The target was the bacterial ribosomal silencing factor RsfS.

Target sequence: MKDKSFKIIENSLEDIKALDTKVLNLQKLNTFTDTLLITSGSSSTHMSAISDRVIDDLKKNKIPIQSVQGKNSSDWILLDLGNIVINIMSVSARQYYDLESLWDDSLA

Starting binder sequence: SPDEDETPEERLRRIQRGVYLSLIMSAFEQMPKEKDPKKRRLLRRKRRRLFRAIQAAVMTFDPDADSDAERARLEAEVERLRKAILAEP

A model of the two together, with the target as the first chain:
Amino acid sequence: MKDKSFKIIENSLEDIKALDTKVLNLQKLNTFTDTLLITSGSSSTHMSAISDRVIDDLKKNKIPIQSVQGKNSSDWILLDLGNIVINIMSVSARQYYDLESLWDDSLA
Amino acid sequence: SPDEDETPEERLRRIQRGVYLSLIMSAFEQMPKEKDPKKRRLLRRKRRRLFRAIQAAVMTFDPDADSDAERARLEAEVERLRKAILAEP
């Protein structure tokens, strides 16, 4: 299957108005996943809504979710789909942990 | 699809991913919180180093060993790494 999961996720995030979605392609690094997606919610309620919307849309399209971590967190919710890992973070936690810079040198 | 059986390599990747994600979240949550910009910048570099060390450690997961023992071994290794990295100037 081509990466139809990614398109579904993109549409879900647009519809629920997730903030500042960034996608890192990790395929060349031969690591634990192929695609790392990072996005933000404006509040814990918005983060939960983003998580629920993505989960619901993936379920409707029969795409399995392997795990959800931090489901009740106000800072960091993680959805593991296998080839895609989705990070839904508060704006402050995203800036603090700075996951995006972890691969700056490796992806360059 | 009924032929979506997991290969041994796919099983190993799934296990490594689960262990990795759990270790990253736990280790980052245990890092100190800092408001001082200079100390926050230092902690950011230490989190980057810890992240890469955890990634390397997870790749040593032995699929032929007891899974619970391997998880415990990696948890202990990450704890040692976190403490060592935090202790650096």
């Amino acid at each position: 299957m081509k990466d139809k999961s990614f398109k579904i996720i993109e549409n879900s995030l647009e519809d629920i108005k997730a903030l500042d979605t960034k996608v890192l392609n990790l395929q060349k690094l031969n690591t634990f996943t192929d695609t790392l997606l990072i996005t933000s919610g404006s509040s814990s309620t918005h983060m939960s809504a983003i998580s629920d919307r993505v989960i619901d849309d993936l379920k409707k399209n029969k795409i399995p979710i392997q795990s959800v971590q931090g489901k009740n967190s106000s800072d960091w919710i993680l959805l593991d789909l296998g080839n895609i890992v989705i990070n839904i973070m508060s704006v402050s936690a995203r800036q603090y942990y700075d996951l995006e810079s972890l691969w700056d040198d490796s992806l360059a | 699809s009924p032929d979506e059986d997991e290969t041994p390599e796919e099983r190993l990747r799934r296990i490594q991913r689960g262990v990795y994600l759990s270790l990253i979240m736990s280790a980052f949550e245990q890092m100190p919180k800092e408001k001082d910009p200079k100390k926050r910048r230092l902690l950011r570099r230490k989190r980057r180093r810890l992240f890469r060390a955890i990634q390397a450690a997870v790749m040593t997961f032995d699929p032929d060993a007891d899974s619970d023992a391997e998880r415990a071994r990696l948890e202990a290794e990450v704890e040692r790494l976190r403490k060592a990295i935090l202790a650096e100037p």

All structures, and the effect of every sequence change, came from computational prediction rather than measurement.

## Design 1

Arg13→Gln + Leu21→Asp in the binder's first helix, with Arg47→Phe + Arg48→Glu in its second, scored below the starting sequence. Neither sequence could be placed reliably on the target, so there were no contacts to explain the drop. The starting sequence stayed as the parent, the best design so far and the basis for the next.

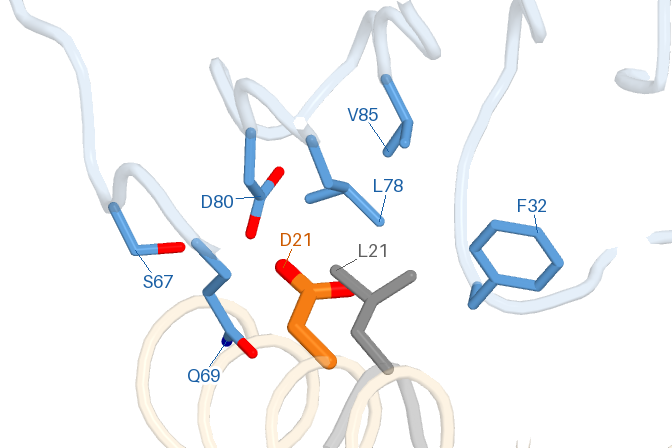
Leu21→Asp near target Phe32, Leu78, Asp80 and Val85, with the old side chain in gray, the new one in orange and the target's residues in blue. These views use one predicted model apiece and draw its polar contacts as dashes; only those that persist from model to model count as bonds in the text.

## Design 2

Glu29→Gln, in the first helix, ranked far higher than the parent and was carried forward. The binder now had a credible placement, with Gln29 lightly touching target Asp75, Trp76 and Tyr97. Glutamine is about the size of glutamate but uncharged, so the gain may have come from removing a negative charge beside Asp75.

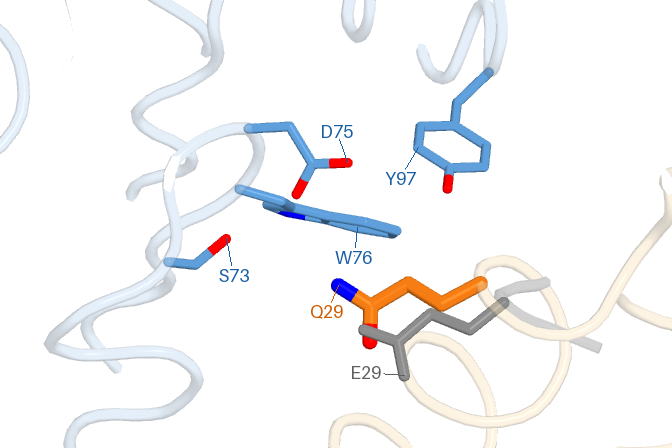
Glu29→Gln with target Ser73, Asp75, Trp76 and Tyr97.

## Design 3

With Glu34→Asn + Arg47→Lys + Arg48→Phe + Gln55→His, the modelled interaction got weaker, and the set was dropped. On the second helix, Arg48 had hydrogen-bonded to the backbone of target Ser101, packed against Leu102 and formed a salt bridge with Asp105. Phenylalanine kept only the packing. Lys47 preserved a hydrogen bond to the backbone of target Tyr96, but leaned on that residue instead of Tyr97. Binder positions 34 and 55 still just grazed target Tyr96 and Thr31, respectively. The lost polar contacts at 48 were a possible cause, though no replacement was isolated.

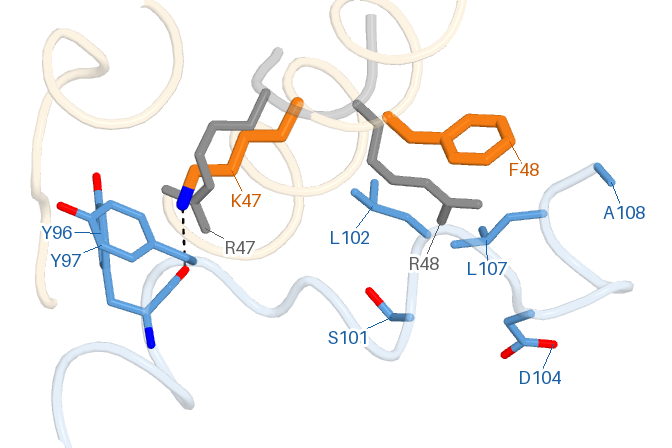
Arg48→Phe + Arg47→Lys with target residues including Tyr96, Tyr97, Ser101 and Leu102.

## Design 4

Arg17→Lys ranked worse, so arginine was retained. From the first helix, Arg17 lay against target Phe32, Asp80 and Gly82, with a salt bridge to Asp80 and a hydrogen bond to Gln66. Lysine kept the packing and the salt bridge but traded the Gln66 bond for one to the Gly82 backbone. Charge alone seemed insufficient: arginine's broad guanidinium group may have been better at reaching Asp80 and Gln66 together.

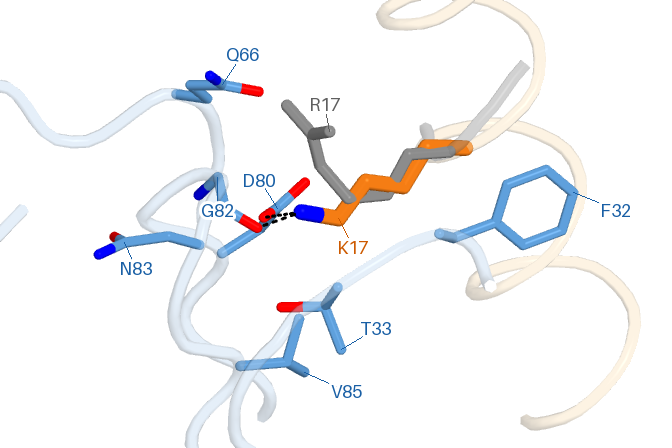
Arg17→Lys with target residues including Phe32, Gln66, Asp80 and Gly82.

## Design 5

Gly18→Leu was expected to reduce affinity and was not kept. This first-helix glycine had only brushed target Gln69, while leucine made similarly faint contact with Ser67, Gln69 and Asp80. A bulky hydrophobic side chain probably had little to gain among these polar residues.

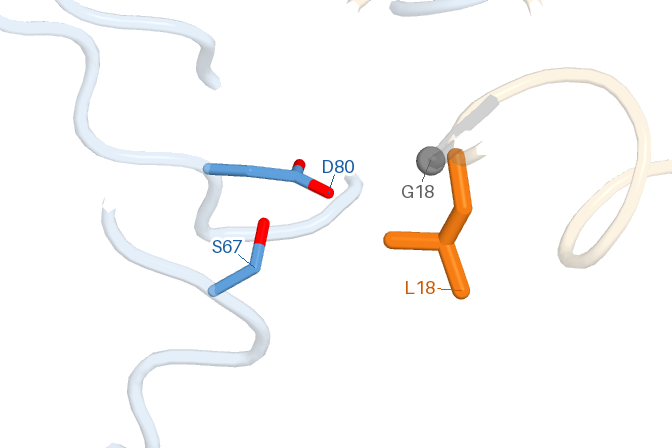
Gly18→Leu with target Ser67 and Asp80.

## Design 6

Tyr20→Ile + Gln29→Val + Pro32→Arg + Phe51→Asp scored far below the parent and was discarded. The binder no longer had a dependable position on the target. In the parent, Tyr20 had rested on target Phe32, and Gln29 had skimmed Asp75, Trp76 and Tyr97. The binder's loop residue Pro32 had made a backbone hydrogen bond to target Tyr96, and its second-helix Phe51 had covered target Leu102 and Trp103. Putting aspartate against that hydrophobic pair was plausibly costly, but any of the four could have contributed.

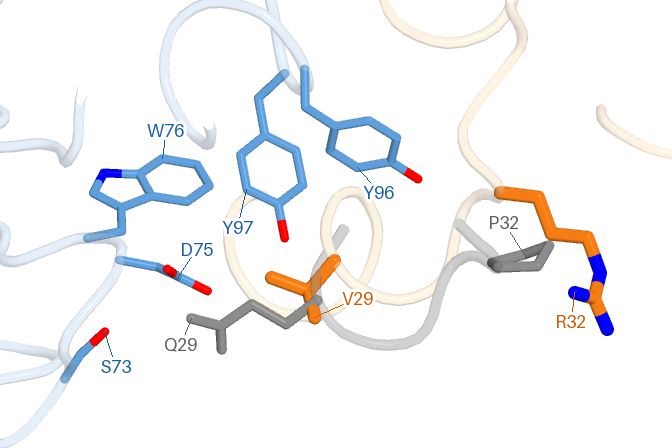
Gln29→Val + Pro32→Arg with target Ser73, Asp75, Trp76, Tyr96 and Tyr97.

## Design 7

Arg48→Ile ranked lower, leaving the parent unchanged. The hydrogen bond to target Ser101 and the salt bridge with Asp105 disappeared, and isoleucine hardly reached Leu102. Binder Arg44 picked up a hydrogen bond to Ser101, apparently without making up the loss. The short, branched side chain seemed to supply neither polar contacts nor good packing.

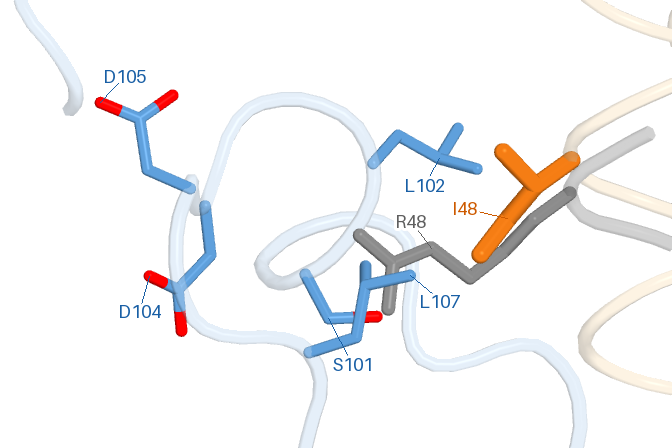
Arg48→Ile with target residues including Ser101, Leu102 and Asp105.

## Design 8

Arg47→Tyr made the modelled interaction much stronger, and this became the parent. Arginine had hydrogen-bonded to the backbone of target Tyr96 and packed against Tyr97, whereas tyrosine had no consistent contact with the target. Elsewhere, binder Tyr20 gained a hydrogen bond to target Trp103, and binder Met31 settled onto target Tyr96 as binder Lys33 left it. The benefit was presumably indirect, perhaps a better seating of the helices and loop.

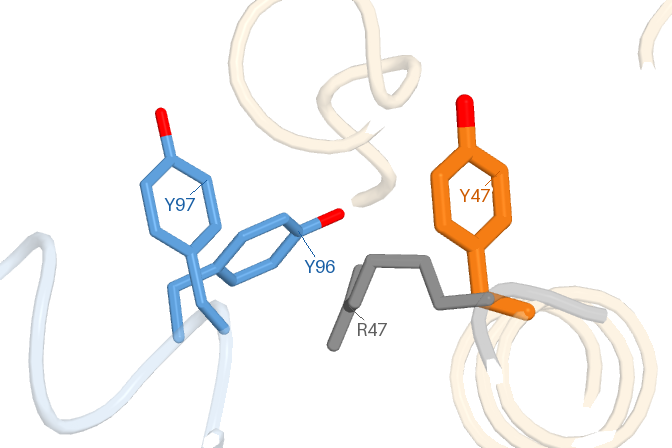
Arg47→Tyr with target Tyr96 and Tyr97.

## Design 9

Arg13→Val ranked about level with the parent and was not adopted. The first-helix arginine had formed a salt bridge with target Asp34, and valine made no lasting contact. That charge pair seemed to contribute little, as is common for salt bridges exposed to water.

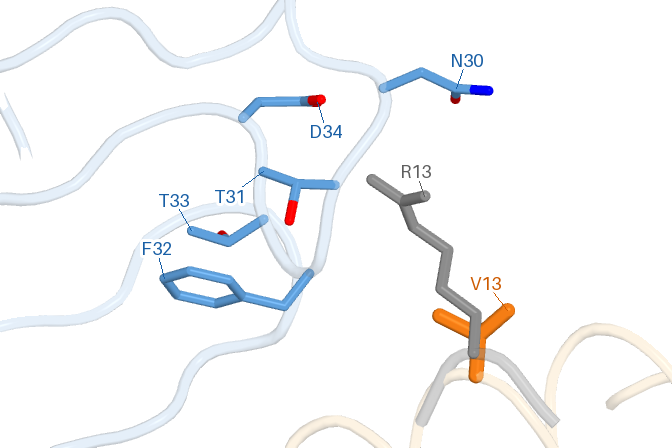
Arg13→Val with target Asn30, Thr31, Phe32, Thr33 and Asp34.

## Design 10

Leu21→Ile left the predicted affinity essentially unchanged, and leucine stayed. It had packed from the first helix against Leu78 and Val85 on the target's strands, while isoleucine met Leu78 and Asp80. Both covered Leu78, suggesting that the site tolerated either shape of medium-sized hydrophobic side chain.

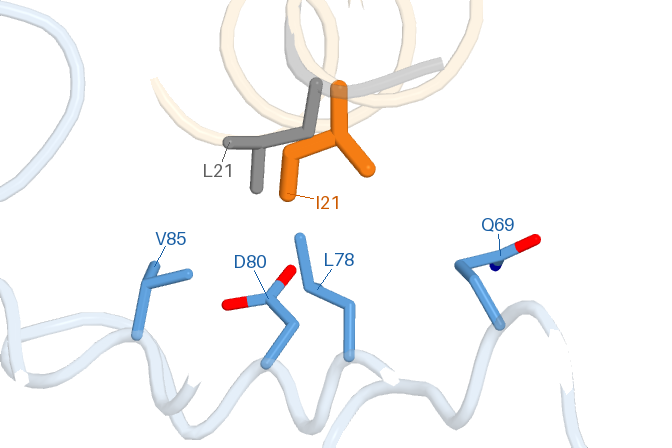
Leu21→Ile with target Gln69, Leu78, Asp80 and Val85.

## Design 11

Tyr20→Leu + Glu34→Tyr + Lys38→Ala + Arg48→Asn scored above the parent, and all four were carried forward. Leu20 still packed on target Phe32, without tyrosine's hydrogen bond to Trp103. Asn48 stayed against target Leu102 but gave up the Asp105 salt bridge. In the loop, binder position 34 kept its backbone hydrogen bond to target Tyr96, and binder Lys33 returned to that ring. Position 38, in the second helix, had no stable contact before or after.

The gain could not be assigned to one replacement. It did show that the Asp105 salt bridge was dispensable in this setting, so the problem with Ile48 in design 7 may have been its shape or its poor packing on target Leu102.

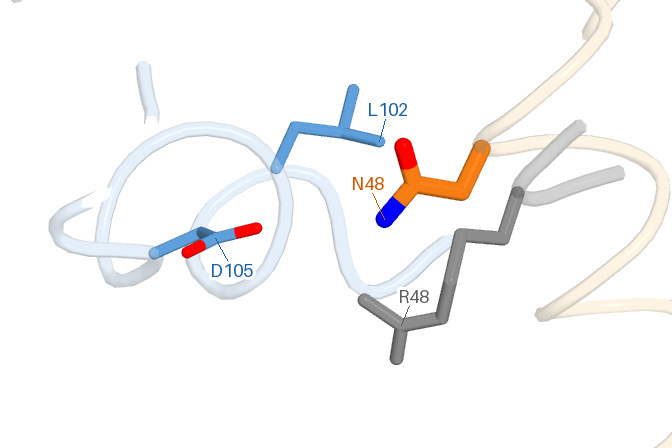
Arg48→Asn with target Leu102 and Asp105.

## Design 12

Arg40→Lys scored much the same as the parent, which was retained. Both residues packed from the second helix against target Tyr96. Either long, positively charged side chain appeared able to lie along the ring.

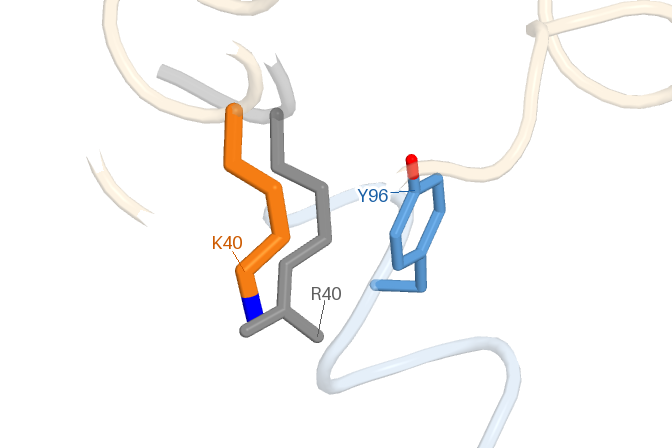
Arg40→Lys with target Tyr96.

## Design 13

Phe28→Ser was expected to reduce affinity sharply and was rejected. This first-helix phenylalanine had sat among target Trp76, Tyr97, Leu99 and Leu102. Serine still touched the two aromatic residues but reached neither leucine. Binder Asn48 also came away from target Leu102, and binder Phe51 from target Trp103. The ring probably filled a hydrophobic pocket and helped hold the second helix in place.

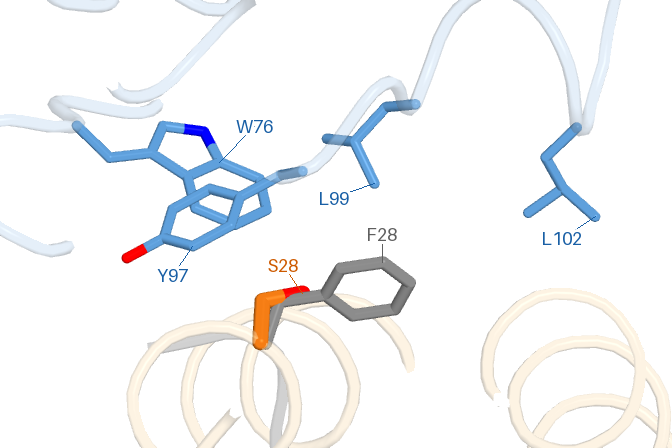
Phe28→Ser with target Trp76, Tyr97, Leu99 and Leu102.

## Design 14

With Leu20→Ile the design ranked worse, so leucine remained. Both packed against target Phe32, and the contacts did not account for the difference. Isoleucine branches closer to the backbone, which may have suited the helix or the approach to the ring less well.

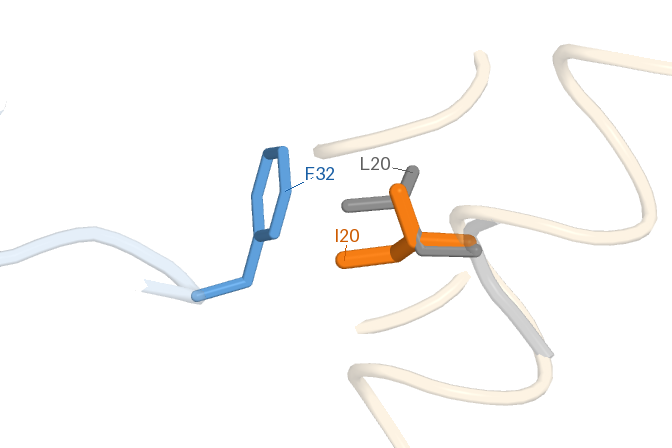
Leu20→Ile with target Phe32.

## Design 15

Phe28→Trp made no clear difference to the modelled interaction and was not taken forward. Tryptophan met the same target residues, Trp76, Tyr97, Leu99 and Leu102, although binder Asn48 lost contact with Leu102. The pocket seemed to accept a larger aromatic ring without rewarding it.

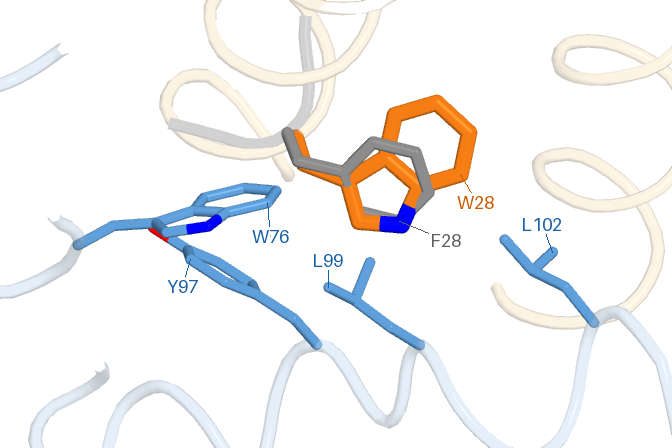
Phe28→Trp with target Trp76, Tyr97, Leu99 and Leu102.

## Design 16

Arg17→Trp scored below the parent and was set aside. Tryptophan packed against target Leu26, Thr31, Phe32, Thr33, Val85 and Trp103 and hydrogen-bonded to Thr33, but abandoned arginine's contacts with Gln66, Asp80 and Gly82. Binder Leu21 also lost target Phe32, and binder Phe28 lost target Trp76. The broader packing apparently did not repay these losses. As with lysine, the Gln66 hydrogen bond was missing.

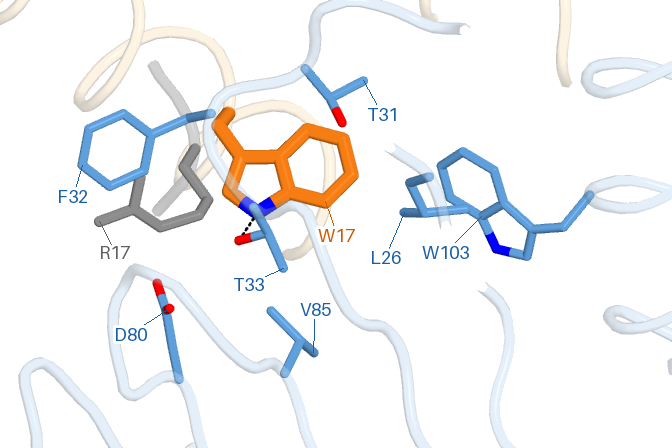
Arg17→Trp with target residues including Leu26, Phe32, Thr33, Asp80 and Trp103.

## Design 17

Leu20→Arg ranked far lower and was not kept. Arginine still packed on target Phe32, so the contacts left the size of the drop unexplained. A charged group may have been poorly accommodated at this hydrophobic spot.

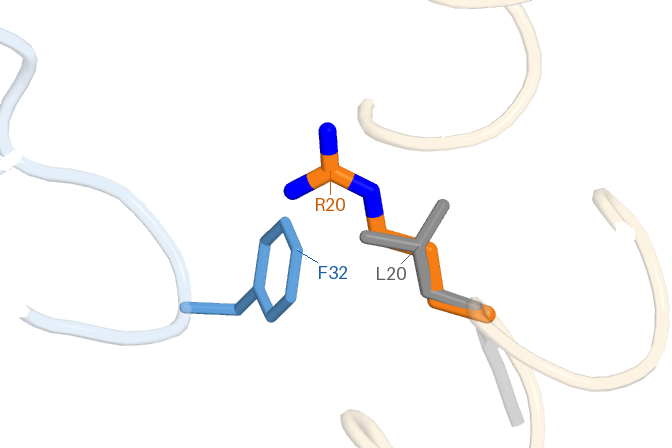
Leu20→Arg with target Phe32.

## Final design

Design 11 was the best overall, ranking far above the start with a confidently predicted interface. It carried Tyr20→Leu + Glu29→Gln + Glu34→Tyr + Lys38→Ala + Arg47→Tyr + Arg48→Asn.

Final binder sequence: SPDEDETPEERLRRIQRGVLLSLIMSAFQQMPKYKDPAKRRLLRRKYNRLFRAIQAAVMTFDPDADSDAERARLEAEVERLRKAILAEP

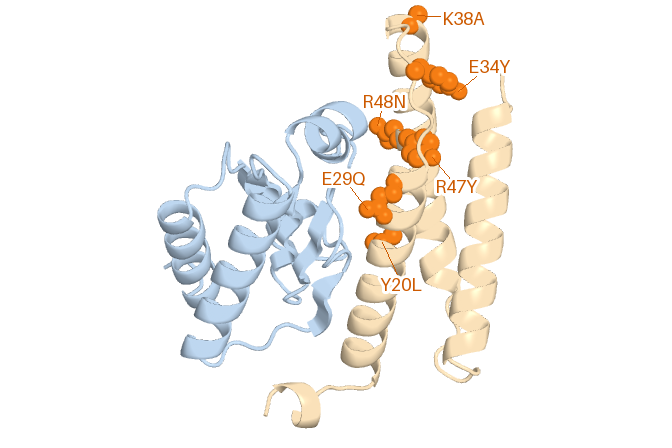
The final complex, with the target in pale blue, the binder in pale orange and the side chains that differ from the start as orange spheres.

## What the predictions favored

On the binder's first helix, the predictions favored an aromatic residue at 28, phenylalanine or tryptophan, in the pocket formed by target Trp76, Tyr97, Leu99 and Leu102. They preferred arginine at 17 to link target Asp80 and Gln66, leucine at 20 against target Phe32, and leucine or isoleucine at 21 over target Leu78. Neutral glutamine at 29, near target Asp75, did far better than glutamate. Binder Met25 also packed against target Gln69, Trp76 and Leu78, but was never varied.

The binder's loop and second helix surrounded target Tyr96, with backbone hydrogen bonds from positions 32 and 34 and packing from Met31, Lys33, Leu43 and arginine or lysine at 40. Binder Phe51 covered target Leu102 and Trp103, with Asn48 also against Leu102. Tyrosine at 47 was strongly favored over arginine despite having no steady contact of its own.

The single replacements to avoid were serine at 28, arginine or isoleucine at 20, lysine or tryptophan at 17, leucine at 18 and isoleucine at 48. Salt bridges to target Asp34 and Asp105 appeared optional, and extra contacts alone did not ensure a stronger predicted interaction.